Side-chain changes in a minibinder against a YdhG-like protein

The site on this YdhG-like domain-containing protein, from Bacteria candidate phyla, posed a mixed chemical problem. Positively charged side chains lay among tyrosines and isoleucines, so a binder had to cover nonpolar surface while accommodating the nearby charges.

Target sequence: MTTISHYSSINDLLSKLSPEHRFLVEKARTLLLKYGAKETLKSIHICYKFPNNMRFYLNSYKKKFPILSCNCYRIFDEYPMLQHLFDAQAKYITKIFLRNEDVFQQKAIEQLIKLTSESKPTKNSL

Starting 64-residue binder: MSEIDFSKFDAFDLVFLMYYIESGEGLDGEEAAELYKALKESHPNVEKVYEEYKESGEIDYSLL

Initially, binder D10 and D13 formed salt bridges with target R55, and D13 also paired with target K42. On the binder's first helix, F16 rested against target Y57 and I93, and Y20 against target N59, K63 and I67. All structures and binding outcomes were computed from modelled interfaces, and none was measured.

1. Changing S to T at position 56 appeared neutral for predicted binding. Both residues, in the third helix, only grazed target Y92, so the added methyl group seemed to find little to cover. The starting design remained the running best.

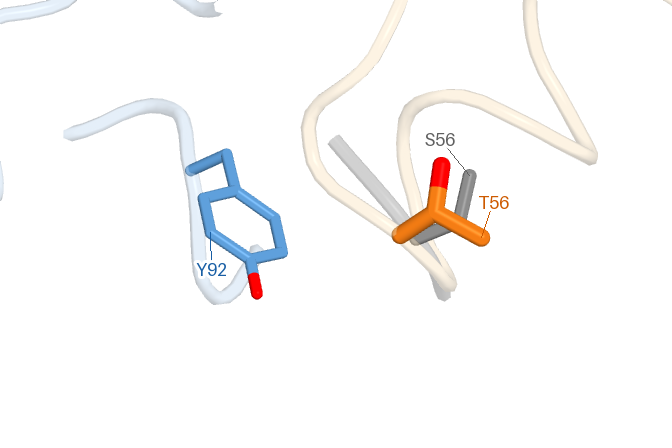
S to T at position 56 near target Y92, with the old side chain gray, the new one orange and the target blue. These views use one predicted model apiece and draw its polar contacts as dashes; some don't hold up in repeat predictions, and the text doesn't count them.

2. The prediction for E to D at position 25 was essentially unchanged binding. The shorter loop residue kept its contact with target F97, paired with target K95 and made a backbone hydrogen bond to target K63. Binder Y20 lost its hydrogen bond to target N59, perhaps offsetting these gains. The change was dropped.

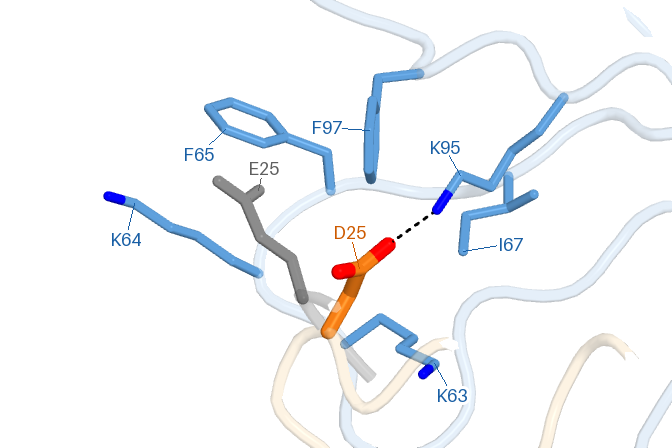
E to D at position 25, with target K63, K95 and F97.

3. After E to K at position 3, modelled binding moved upward, and the variant became the running best. The glutamate in this loop had brushed target H6, whereas lysine made no lasting contact. Binder E31 gained contact with target Y61, but no direct interaction explained the benefit.

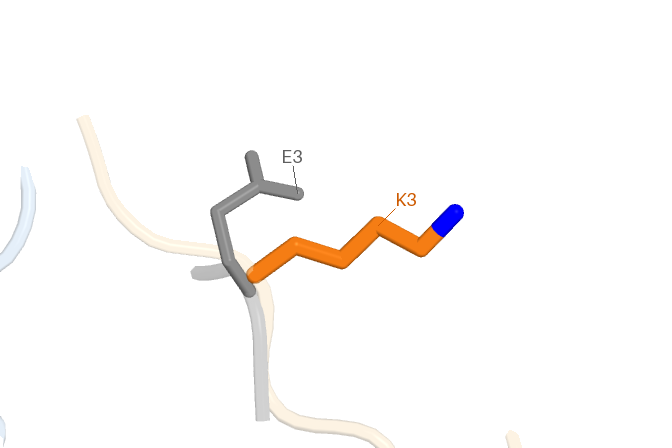
E to K at position 3, with the old binder overlaid on the new pose.

4. With L to V at position 35, the design was predicted to bind more weakly than the running best. Both side chains touched target I4 from the second helix. Valine's shorter reach or lower helix propensity may have been responsible, and leucine stayed.

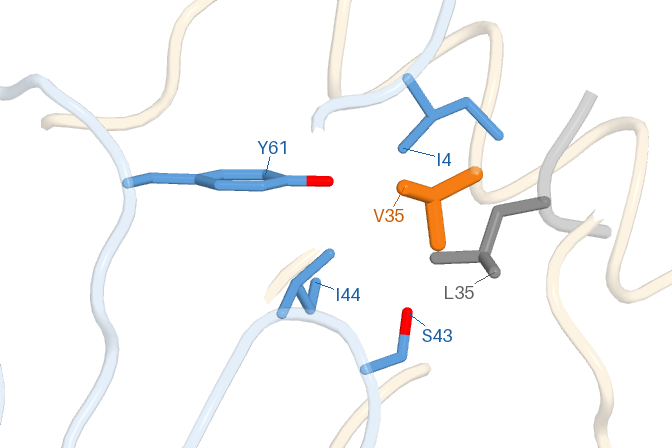
L to V at position 35, with target I4, I44 and Y61.

5. The binder bearing F to P at position 9 was expected to hold the target less well than the running best. Phenylalanine had lain against target K42 and S43; proline kept neither contact, and the binder shifted. Lost packing and a constrained loop were plausible causes. The change was discarded.

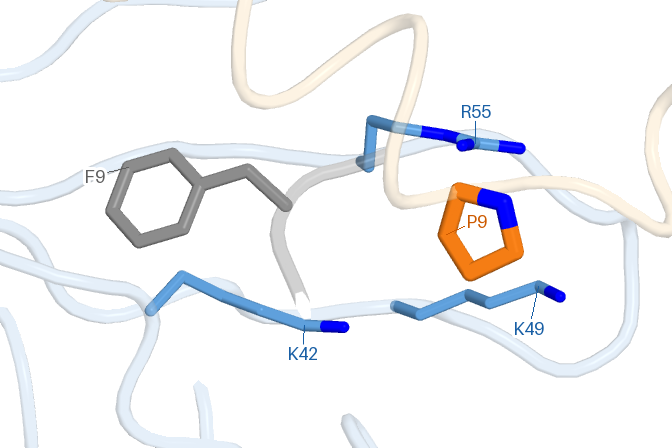
F to P at position 9 near target K42 and R55, with the old binder overlaid on the new pose.

6. Predicted binding improved after I to F at position 4. In the running best, this loop isoleucine had no persistent partner, whereas phenylalanine reached target I4 and H6. The larger ring probably helped by covering the target's N-terminal segment, and it was carried forward.

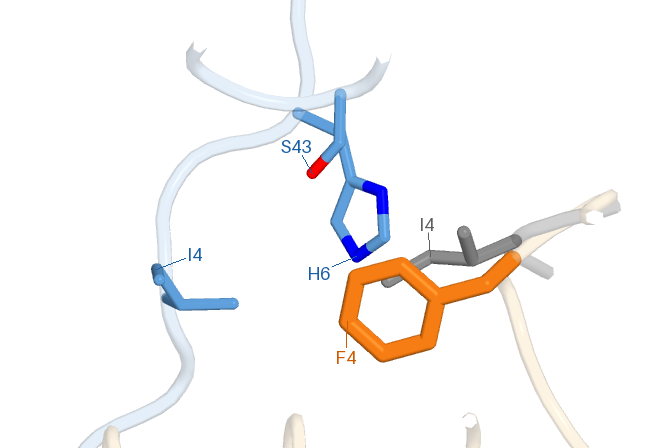
I to F at position 4, with target I4, H6 and S43.

7. Together, K to E at position 3, D to N at position 10, E to L at position 25 and E to M at position 31 appeared to compromise predicted binding severely. Binder K3 had touched target H6, while D10, E25 and E31 had formed salt bridges with target R55, K95 and K62, respectively. Removing those acids may have mattered, but the variant could not be placed reliably, and no change could be blamed alone. None was kept.

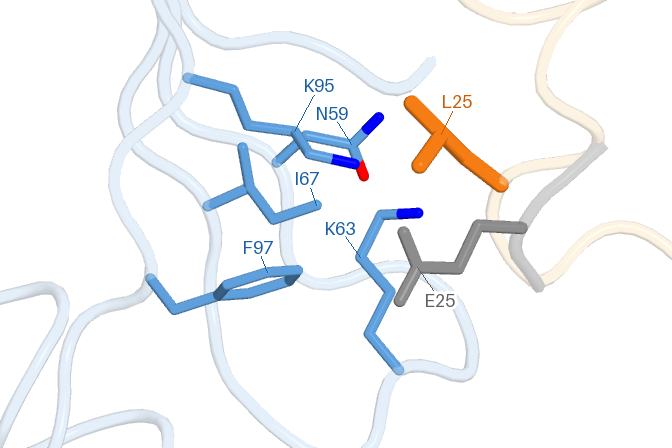
E to L at position 25 near target K63, K95 and F97, with the variant overlaid on the earlier pose.

8. The prediction for F to L at position 9, F to E at position 12, Y to N at position 19 and Y to F at position 53 was a gain, and all were carried forward. On the first helix, E12 covered less of the target than phenylalanine had but added a salt bridge to target R55, a plausible benefit. L9 still met target K42, and N19 kept target I93 while losing A90. F53 stayed against target Y92 and I93, without the hydroxyl that had bonded to the Y92 backbone. The individual effects could not be separated.

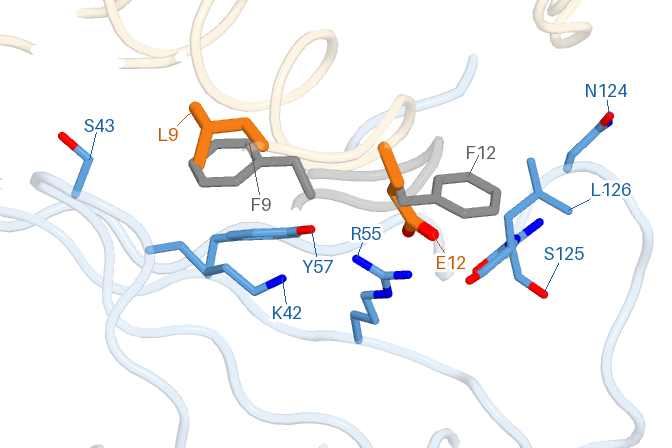
F to E at position 12 and F to L at position 9, with target K42, R55 and L126.

9. After E to K at position 30, modelled binding moved neither clearly up nor down. Neither residue engaged the target consistently from the second helix, which probably explained why charge reversal was tolerated. Glutamate was retained.

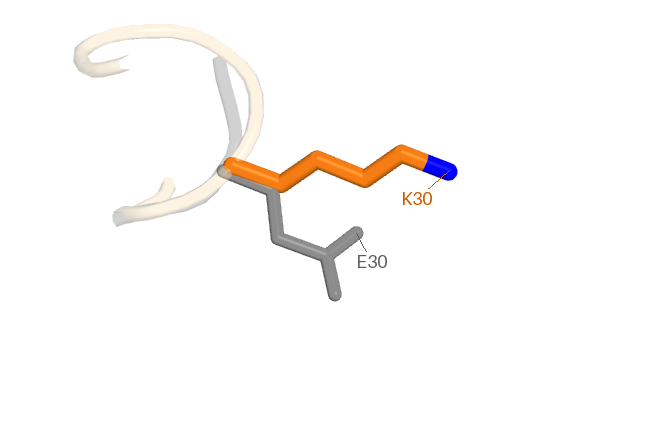
E to K at position 30 of the binder.

10. With K to N at position 8, the design was predicted to be a weaker binder and was set aside. Neither loop residue had a stable target contact. Elsewhere, backbone hydrogen bonds from binder I21 and S23 to target K63, and from binder E25 to target K64, disappeared, suggesting an indirect effect.

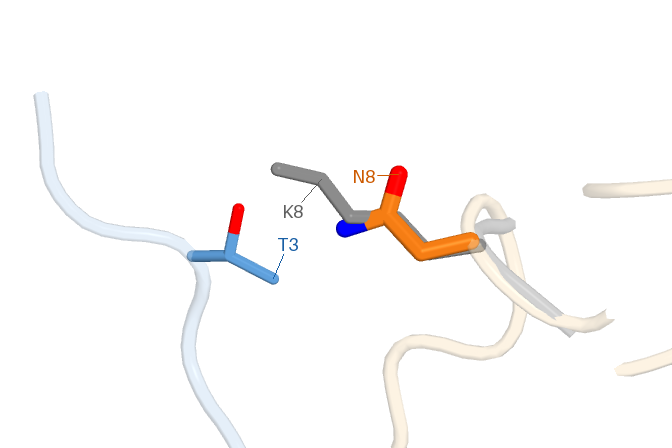
K to N at position 8, with target T3.

11. The binder bearing S to T at position 56 was expected to bind less well than the running best, so serine stayed. Unlike in trial 1, S56 now made a backbone hydrogen bond to target Y92, which threonine only skimmed. Contacts with target K63 and K64 were also lost. The same change may have cost more because there was now a bond to disturb.

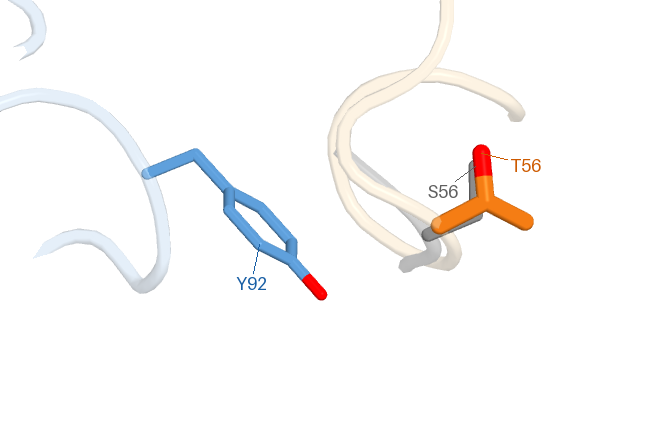
S to T at position 56, beside target Y92.

12. After D to M at position 5, F to W at position 6, E to Y at position 12 and G to H at position 57, predicted binding deteriorated sharply. M5 lost contact with target T3, and Y12 touched target R55 without the salt bridge. W6 added target I4 and H6 to its contacts, H57 remained peripheral, and the binder shifted. Losing the acids may have hurt, although no change was isolated. All were discarded.

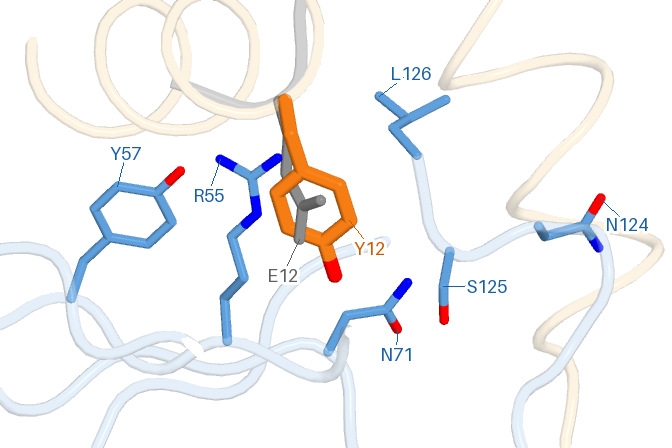
E to Y at position 12, with target R55, S125 and L126.

13. Combining F to M at position 16, G to A at position 24, L to E at position 27 and Y to L at position 61 appeared to weaken predicted binding. M16 kept target Y57, C70 and I93 but lost S69 and N71, and E27 gave up leucine's contacts with target K62 and K63. Binder positions 24 and 61 lost only marginal contacts. Reduced packing was a plausible shared cause, and the running best stood.

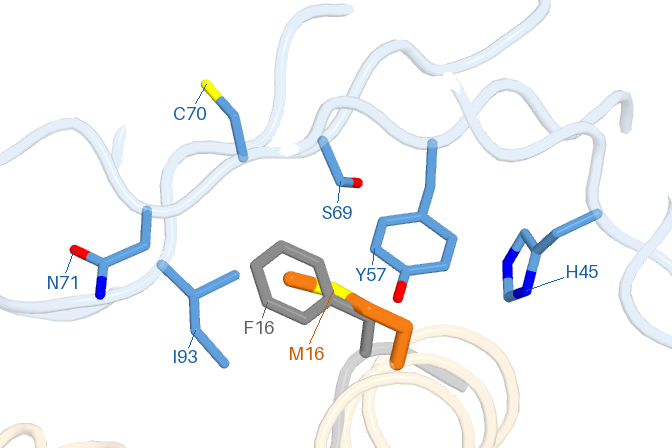
F to M at position 16, with target Y57, S69, N71 and I93.

14. The prediction for D to Y at position 5 was a large loss. Aspartate had rested against target T3, whereas tyrosine met target I4, and binder E25 lost its salt bridge to target K64. Either the bulk or the missing charge could have unsettled the loop around position 5. Aspartate stayed.

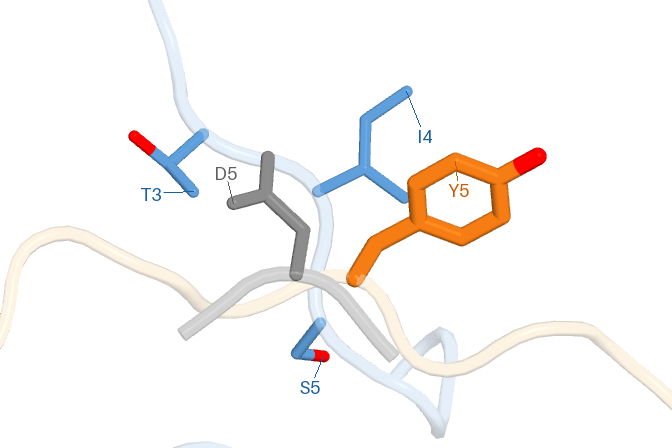
D to Y at position 5, with target T3, I4 and S5.

15. After D to E at position 5, modelled binding moved steeply downward, and the change was dropped. Glutamate preserved the charge but left target T3 and only brushed target H6 and S43. As with tyrosine, binder I21 lost its backbone bond to target K63. Charge alone therefore seemed insufficient, and aspartate's compact shape probably mattered.

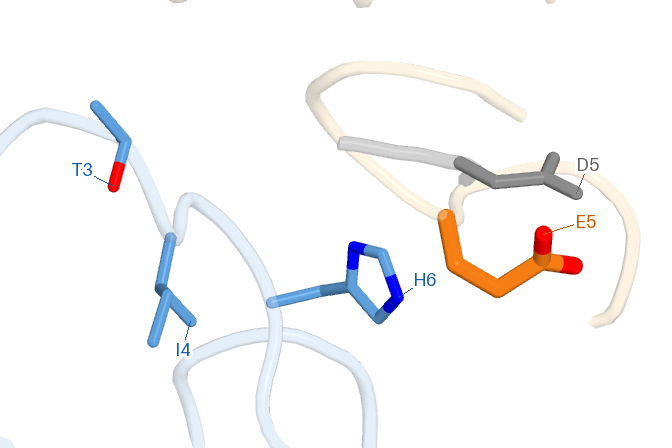
D to E at position 5, with target T3, I4 and H6.

16. With L to A at position 9, the design was predicted to be a far weaker binder. Alanine lost contact with target K42, although binder D10 gained a salt bridge there. Taken with the proline result, this suggested that position 9 needed enough nonpolar bulk to lie along the lysine's hydrocarbon stem. Leucine was retained.

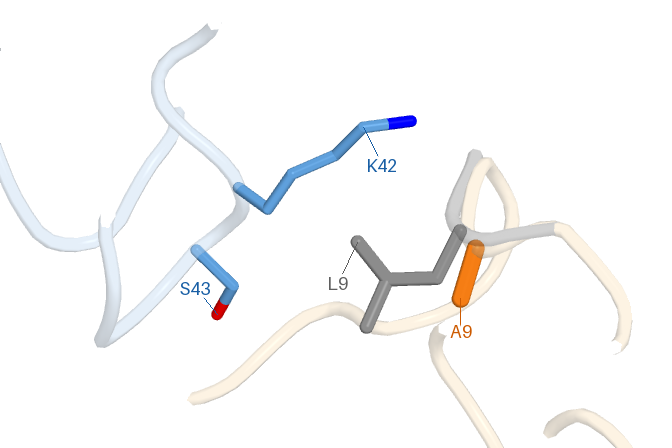
L to A at position 9, with target K42 and S43.

17. The binder bearing Y to V at position 20 was expected to bind far less well than the running best. Tyrosine had nestled against target N59, K63 and I67 and hydrogen-bonded to the backbone of target Y61. Valine only grazed target I44, H45 and N59, and the binder shifted. Losing the ring, the hydroxyl or both probably removed an anchor, and tyrosine stayed.

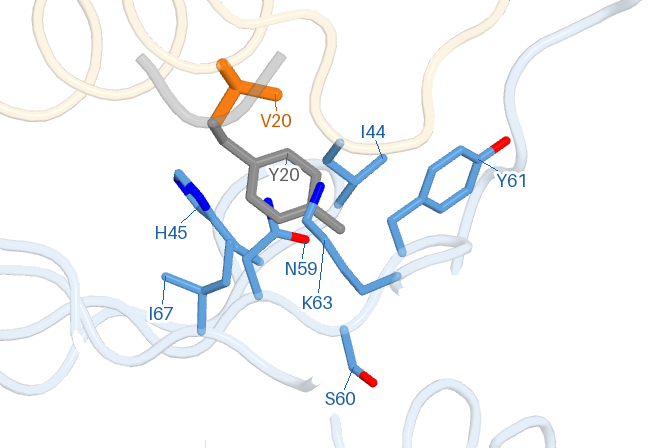
Y to V at position 20, with target N59, Y61, K63 and I67.

The best design overall came from trial 8 and was predicted to bind far better than the start, with a confidently modelled interface. Its new residues were K3, F4, L9, E12, N19 and F53.

Final sequence: MSKFDFSKLDAEDLVFLMNYIESGEGLDGEEAAELYKALKESHPNVEKVYEEFKESGEIDYSLL

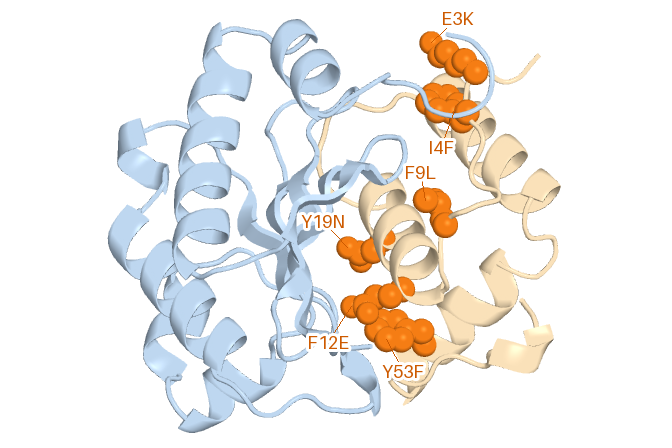
The final complex, with the target pale blue, the binder pale orange and side chains that differ from the start as orange spheres.

The predictions favored acids facing the target's basic residues: binder D10, E12 and D13 around target R55 and K42, E25 at target K64, and E31 at target K62. They also favored substantial packing groups, with binder F4 against target H6, I44 and Y61, L9 along target K42, Y20 beside target N59 and K63, and leucine at position 35. Binder F16 and F53 covered target I93, although they, like most of these acids, were never tested alone. Aspartate was preferred at position 5, serine at 56 and, for unclear reasons, lysine at 3 and 8. The single changes to avoid most were small side chains at positions 9 and 20 and larger ones at position 5, even with the charge conserved.